Q: What is the target?

A: Large ribosomal subunit protein uL10 from Parvibaculum lavamentivorans, possibly just one domain of it.

Q: And the site?

A: A largely helical surface, with adjoining strands and loops, that mixes hydrophobic and polar side chains. The structures and binding outcomes here all come from prediction, not measurement.

Q: These are the sequences.

Target: MDRAEKSELVTHLNGVFANAGVVVVAHYSGLTVNQMSDLRSRMAKAGASFKVTKNRLAKLALDGTPMTEIGDLFAGPTAIAYSQDPVAAPKVAIEFAKENQKLVILGGAMGQTVLDAKAVKQLADLPSLDELRAKIVGMIQTPATRIAGVLQAPGGQLARVLNAYATKSEAA

Starting binder, 69 residues in three helices and our first reference: DQLPPILLLLIILLAQEFYRTSSRRERREALRAAEKVFRILPENAEDPDMIRFARRVVRRMRREFERSQ

The two are predicted to dock like this:
Amino acid sequence: MDRAEKSELVTHLNGVFANAGVVVVAHYSGLTVNQMSDLRSRMAKAGASFKVTKNRLAKLALDGTPMTEIGDLFAGPTAIAYSQDPVAAPKVAIEFAKENQKLVILGGAMGQTVLDAKAVKQLADLPSLDELRAKIVGMIQTPATRIAGVLQAPGGQLARVLNAYATKSEAA
Amino acid sequence: DQLPPILLLLIILLAQEFYRTSSRRERREALRAAEKVFRILPENAEDPDMIRFARRVVRRMRREFERSQ
Repeated sequence: MDRAEKSELVTHLNGVFANAGVVVVAHYSGLTVNQMSDLRSRMAKAGASFKVTKNRLAKLALDGTPMTEIGDLFAGPTAIAYSQDPVAAPKVAIEFAKENQKLVILGGAMGQTVLDAKAVKQLADLPSLDELRAKIVGMIQTPATRIAGVLQAPGGQLARVLNAYATKSEAA
Repeated sequence: DQLPPILLLLIILLAQEFYRTSSRRERREALRAAEKVFRILPENAEDPDMIRFARRVVRRMRREFERSQ
């Protein structure tokens, strides 16, 4: 891999660390080609991605991103799973690790929040965004379509709706 | 039952918006909402690790908000 190709990889990884909702770091040593292909396919189906990383390039790519604190996780044969959805990559990674003990979850990051392996499991156990949407609709006396739209919109709308409901509950 | 995990996910989504936006007003709204959701979490939750995780997320948001003045 030449210098230009390394620079492109670092730029790509920098974009991932700057913009992903969650990054999970894992050791992948011992997975077969078929197992890796399966993992990539499951990630894609969930709206996530899986990428084998070179540790030195990943550490360079962390500079200037919210995830700088996870640099020490990049030791040994590492890969990342990432998604905009904060639970998609963790769910697939944890489920795959249960089926394939060679995939070892090291931790990760969710923005500036550093995750150990236990926290990644906690994210994997959370409801899906679809389950959250359904639960919110059942709990709030607002038309279901409007609430579903809020969950797909920028979080500013979600914050305003939640602040309004919390204020009404306190006033009662 | 499933209410504490739902509330943690809401806090996480609010944190994502907080770090995504460059608007101080929108950051304040996301932070306020996350703090209000955190106060709903039961103090006697069966999983104290979940509460600790939620607290860490909200505290990081508050620190960043105060630092960025």

What about tyrosine in place of binder Ile12 and phenylalanine in place of Leu14?

A: In helix 1, Ile12 contacts target Pro86 and Met110, and Leu14 target Leu158 and Ala159. The pair is predicted to impair binding severely. No reliable pose emerges; either ring might crowd the interface.

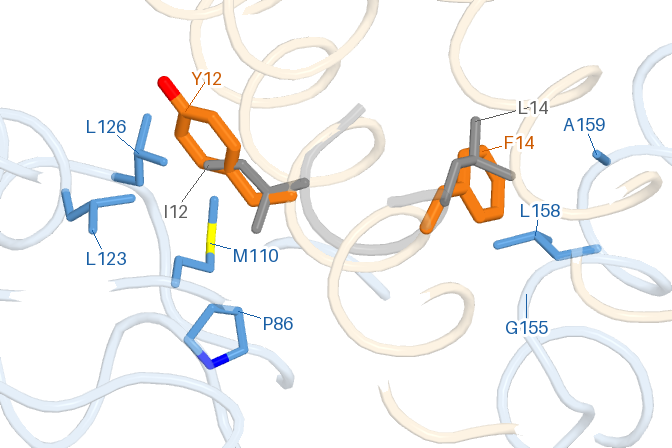
Tyrosine at 12 and phenylalanine at 14 near target Pro86, Met110 and Leu158, with old side chains gray, new ones orange and target residues blue. Each close-up shows one of several predicted models, with close polar atoms joined by dashes; the description keeps to bonds found in a majority of the models.

Q: Lysine in place of Pro5, asparagine in place of Tyr19?

A: These helix 1 residues meet target Pro127 and Gln112, respectively. The predicted effect is positive, making this the reference. Lys5 also reaches target Leu126, perhaps through its long aliphatic stem, while Asn19 only grazes the target.

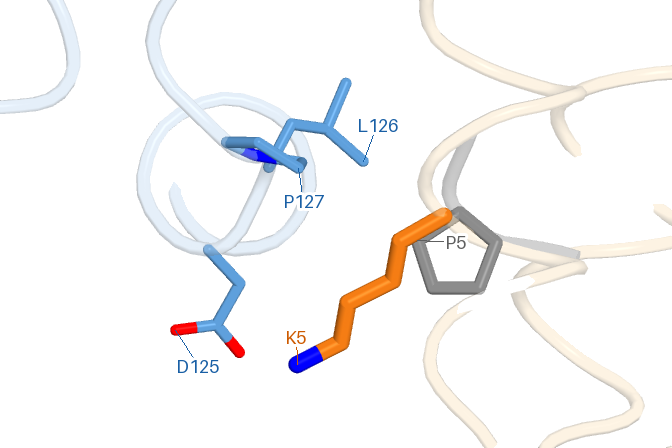
Lysine at 5 beside target Asp125, Leu126 and Pro127.

Q: Tryptophan in place of Ile12, leucine in place of Lys36?

A: Ile12 sits against target Pro86, Met110 and Leu123; Lys36, in helix 2, hydrogen-bonds to target Asn163 and Thr167. This is predicted to destabilize the complex greatly. The pose is uncertain, but tryptophan may be too bulky, and leucine's side chain cannot hydrogen-bond.

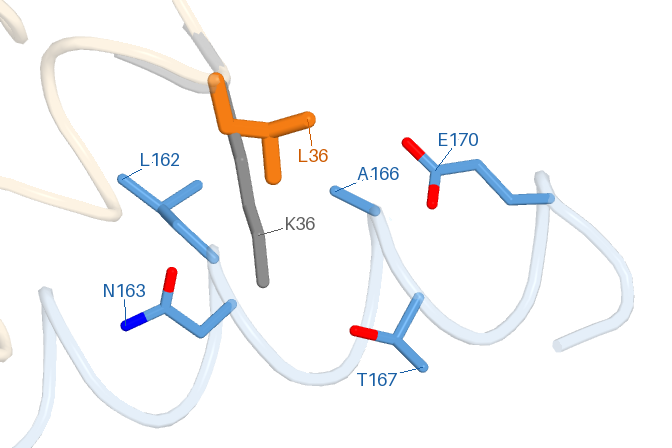
Leucine at 36, overlaid near target Asn163 and Thr167.

Q: Phenylalanine in place of Leu14, asparagine in place of Arg56?

A: Leu14 contacts target Leu158, Ala159 and Leu162; Arg56, in helix 3, brushes target Val114 and Ala119. The variant is predicted to improve binding and becomes the reference. The binder shifts, and Asp47 hydrogen-bonds to target Gln122. Neither new residue makes much contact, but phenylalanine's tolerance here casts suspicion on the earlier Tyr12.

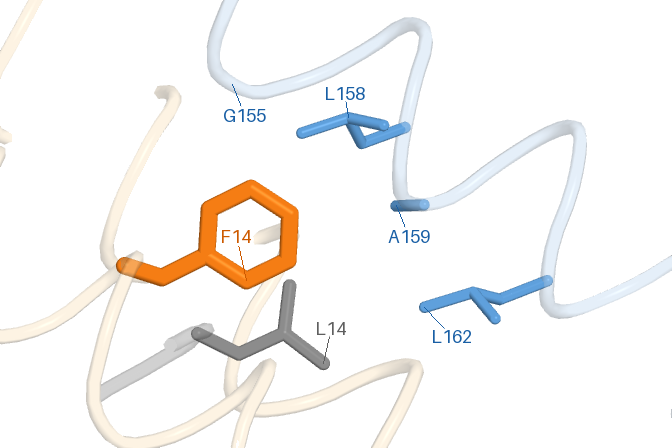
Phenylalanine at 14 near target Gly155, Leu158 and Leu162.

Q: Leucine in place of Asn19, glutamate in place of Asp47?

A: Asn19 skims target Gly111, and Asp47, in a loop, holds that bond to target Gln122. The predicted effect is strongly negative, so the reference stays. Leu19 adds little, the pose moves and Glu47 loses the bond, possibly by being too long.

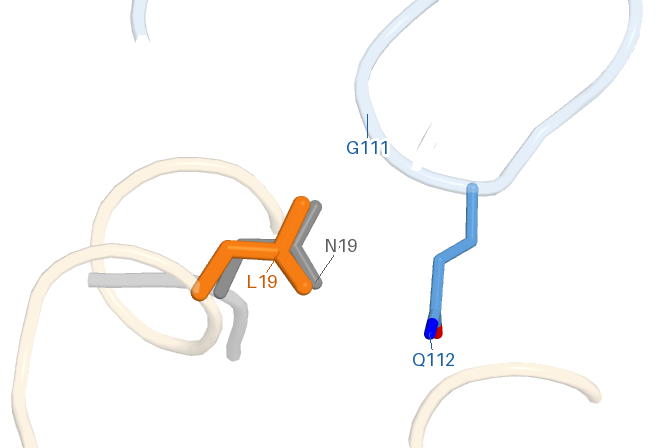
Leucine at 19 near target Gly111 and Gln112.

Q: Valine in place of Ile12, tryptophan in place of Phe53?

A: Ile12 contacts target Pro86 and Met110; Phe53, in helix 3, spans target Met110, Leu115, Ala119, Gln122 and Leu123. Together they are predicted to impair binding greatly. Val12 keeps its partners, but Trp53 retains only target Met110 and Leu115, suggesting an oversized ring displaces the binder.

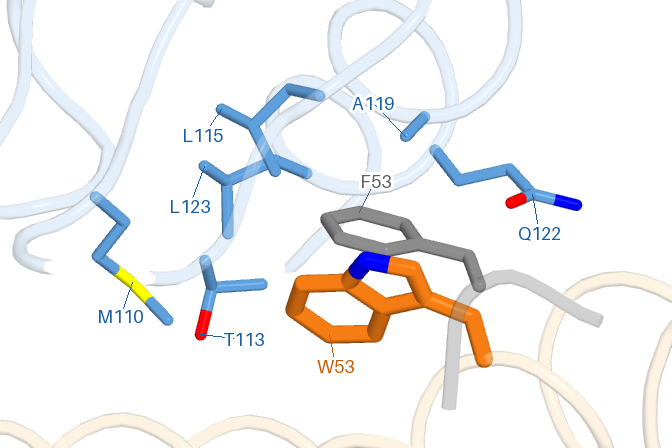
Tryptophan at 53 near target Met110, Leu115 and Leu123.

Q: Aspartate in place of Glu17, alanine in place of Glu26?

A: Neither glutamate, in helices 1 and 2, has a lasting target contact. The pair is predicted to stabilize the complex and is carried forward. In a shifted pose, Asp17 meets target Val161 and forms a salt bridge with target Arg160, which plausibly helps; Ala26 stays clear.

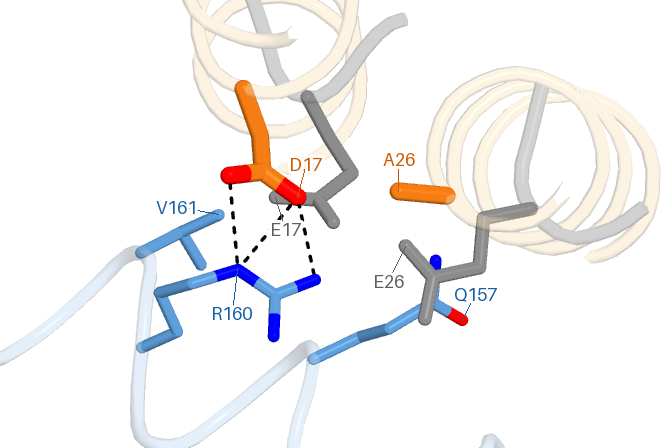
Aspartate at 17 and alanine at 26, with target Gln157, Arg160 and Val161.

Q: Arginine in place of both Gln2 and Asp47, glutamine in place of Arg60?

A: Gln2 grazes target Pro127 and Lys135, and Asp47 target Gln122. Arg60, in helix 3, pairs with target Glu69 and hydrogen-bonds to the target's backbone at Gln112. The predicted effect is sharply negative. Neither new arginine finds a partner, and Gln60 loses both bonds, which may matter.

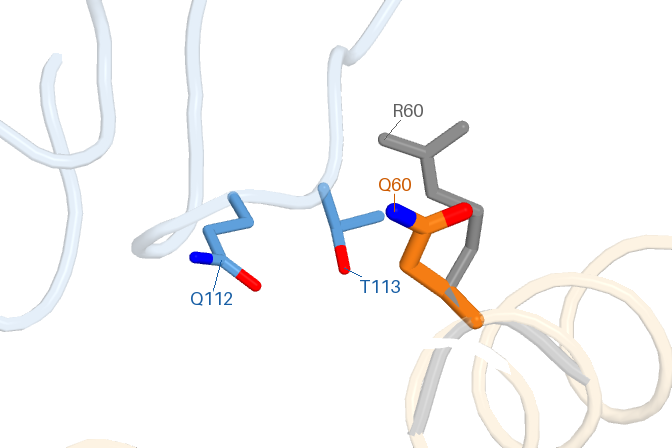
Glutamine at 60, overlaid near target Gln112 and Thr113.

Q: Phenylalanine in place of Ala15, aspartate in place of Arg60?

A: Ala15, in helix 1, has no steady partner; Arg60 has those same bonds. This is predicted to improve binding, giving a new reference. Phe15 covers target Met110, Gly111 and Gln112, and Asp60 hydrogen-bonds to target Thr113. These gains apparently outweigh the lost salt bridge.

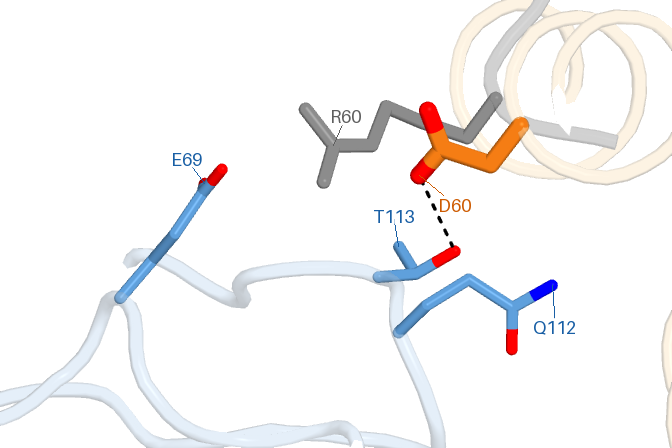
Aspartate at 60 with target Glu69, Gln112 and Thr113.

Q: Methionine in place of Ile12, aspartate in place of Asn19, serine in place of Ala30?

A: Ile12 contacts target Pro86, Met110 and Leu123, Asn19 now hydrogen-bonds to target Gln112, and Ala30 brushes target Gln157. The trio is predicted to destabilize the complex severely. No dependable pose remains. Ile12's shape may matter, though it never changes alone.

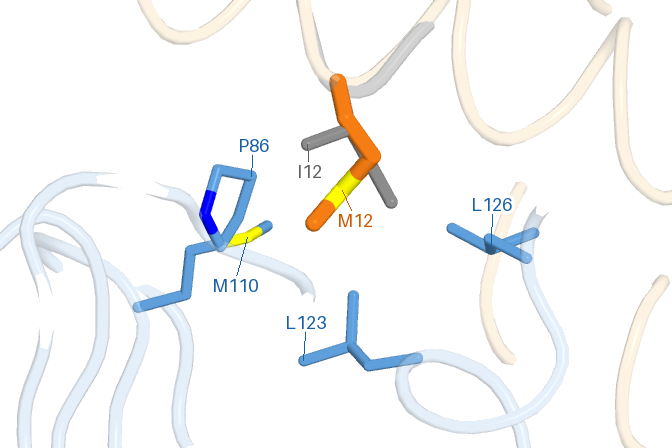
Methionine at 12, overlaid near target Pro86, Met110 and Leu123.

Q: Arginine in place of Lys36, asparagine in place of Asp49?

A: Lys36 now rests on target Ala153; Asp49, in helix 3, pairs with target Lys118. The predicted effect is neutral, and the reference stands. Arg36 hydrogen-bonds to the target's backbone at Leu151, perhaps offsetting the salt bridge that Asn49 loses.

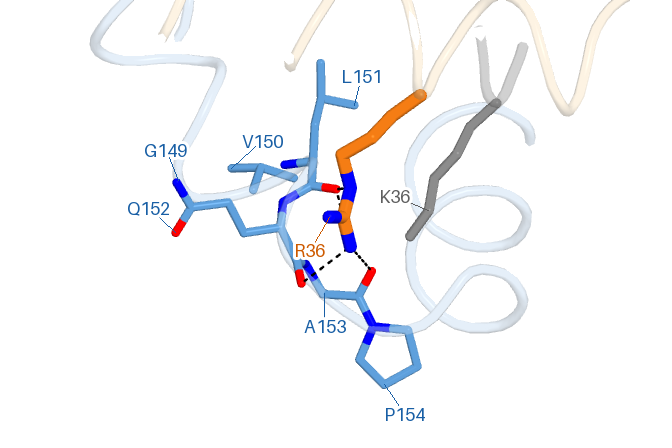
Arginine at 36 near target Leu151, Gln152 and Ala153.

Q: Glutamate in place of Phe15, phenylalanine in place of Gln16?

A: Phe15 covers target Met110 through Gln112; Gln16 contacts target Pro86 and hydrogen-bonds to target Tyr165. The pair is predicted to impair binding heavily. Glu15 bonds to target Thr113 and Phe16 meets target Gly21, Pro86 and Met110, seemingly poor compensation for the old ring's packing and the amide's bond.

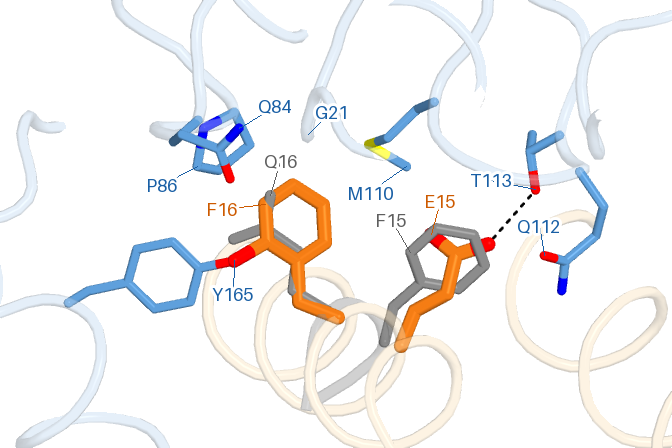
Glutamate at 15 and phenylalanine at 16 near target Pro86, Met110 and Thr113.

Q: Alanine in place of Arg25, leucine in place of Phe53, serine in place of Glu64?

A: Arg25 has no steady partner, Phe53 spans target Met110 and the patch around target Ala119, and Glu64, in helix 3, grazes target Gln112. The predicted effect is positive, and this becomes the reference. Leu53 keeps only target Ala119 and Leu123, while Ser64 hydrogen-bonds to target Gln112. Smaller side chains may seat helix 3 better.

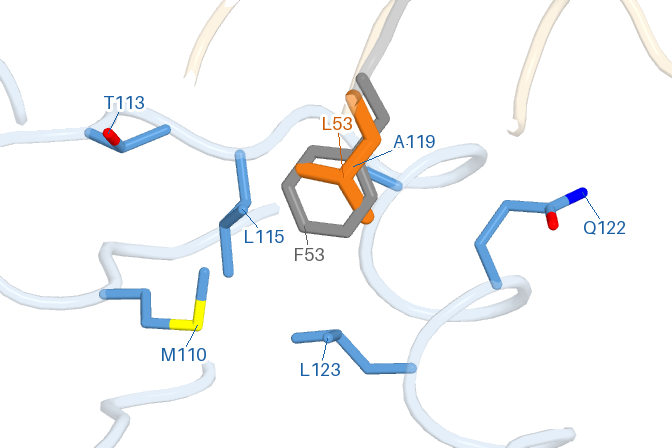
Leucine at 53 near target Ala119 and Leu123.

Q: Glutamate in place of Leu8, valine in place of Leu10?

A: These helix 1 leucines lie against target Leu126 and Leu158, respectively. The variant is predicted to destabilize the complex greatly. It has no reliable pose; a charge against hydrophobic surface is a plausible cause.

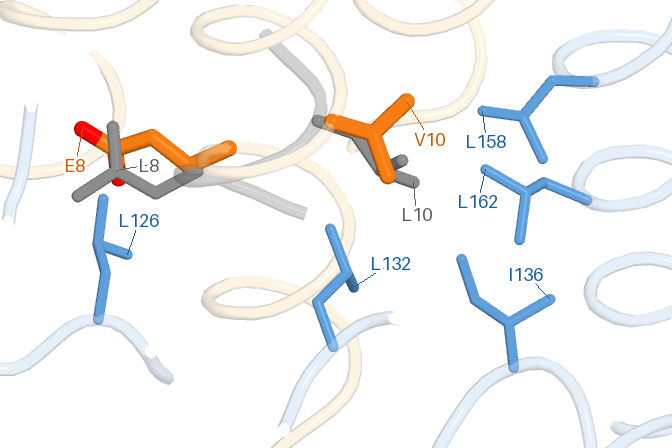
Glutamate at 8 and valine at 10 near target Leu126 and Leu158.

Q: Isoleucine in place of Asn19, tyrosine in place of Met50?

A: Asn19 hydrogen-bonds to target Gln112; Met50, in helix 3, skims target Gln122. The predicted effect is strongly negative. Tyr50 gains a bond to target Asp125, but Ile19 loses asparagine's, and Leu13 and Phe14 shed contacts, which probably costs more.

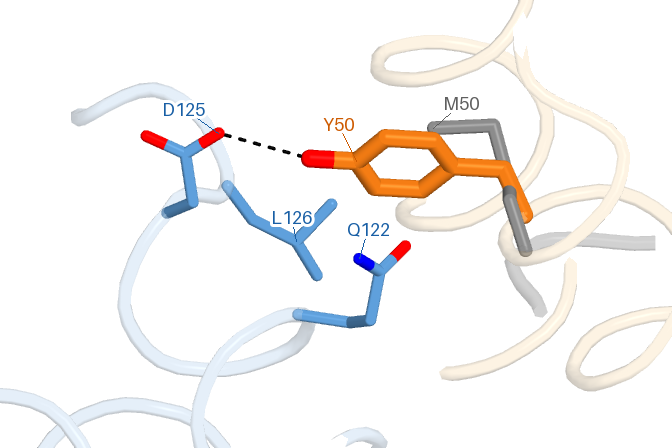
Tyrosine at 50 near target Gln122, Asp125 and Leu126.

Q: Lysine in place of Glu29, serine in place of Ala30?

A: Both, in helix 2, only brush target Gln157. Predicted binding is essentially unchanged, so the reference stays. Lys29 finds no partner and Ser30 grazes target Lys168, suggesting both positions are peripheral.

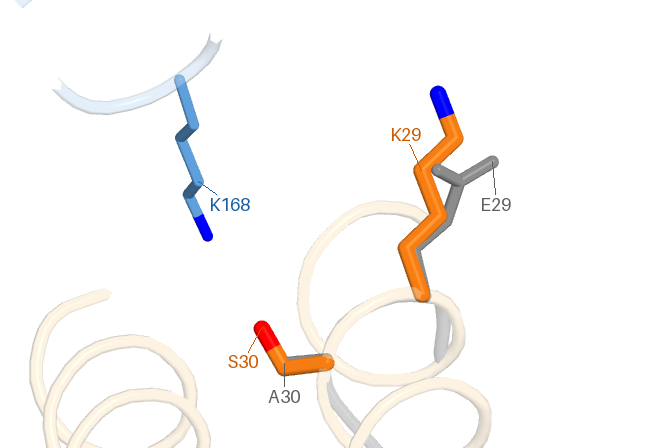
Lysine at 29 and serine at 30, overlaid near target Lys168.

Q: Arginine in place of Leu10, threonine in place of Ser64?

A: Leu10 contacts target Leu158, and Ser64 bonds to target Gln112. The predicted effect is negligible, and neither is kept. Thr64's hydroxyl preserves the bond, while Arg10 has no steady contact in a shifted pose. Leu10 seems dispensable, pointing to Glu8 as the earlier problem.

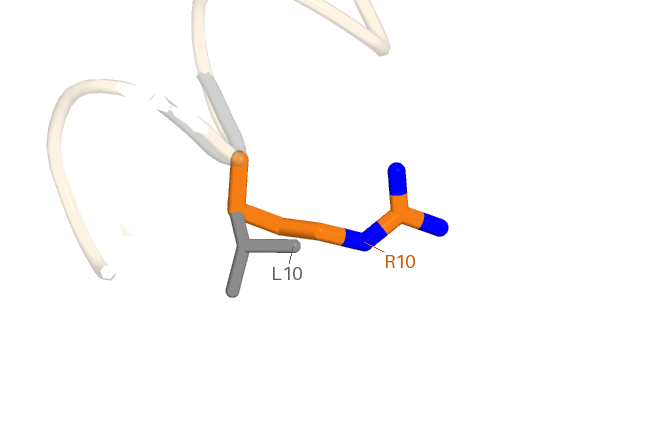
Arginine at 10 in an overlay, with no target residue close enough to draw.

Q: Which design is best overall?

A: The reference that introduces Ala25, Leu53 and Ser64. It is predicted to bind far better than the start, with a confidently modelled interface.

Its sequence: DQLPKILLLLIILFFQDFNRTSSRAARREALRAAEKVFRILPENAEDPDMIRLARNVVRDMRRSFERSQ

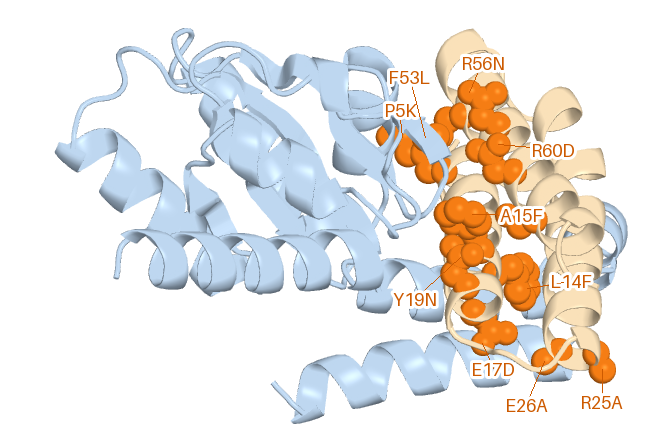
The final complex, target pale blue and binder pale orange, with side chains that differ from the start as orange spheres.

Q: What does this target want from a binder?

A: The predictions favor a hydrophobic face on helix 1: Ile6, Leu8 and Leu9 over the target's Leu126 and Leu132 region, Ile12 and Phe15 against target Met110, and Leu13 and Phe14 against target Val161. On helix 3, leucine at 53 suffices for target Ala119 and Leu123.

Around that core, they favor polar partners: Lys5 for target Asp125, Gln16 for the backbone of target Gln84, Asp17 for target Arg160, Asp47 for target Gln122, Asp60 for target Thr113, and Asn19 and a small hydroxyl side chain at 64 for target Gln112.

Because substitutions always come in groups, individual blame is tentative. Still, the predictions argue against replacing Ile12, Asn19 or Asp47, putting glutamate at 8 or 15, or placing tryptophan at 53.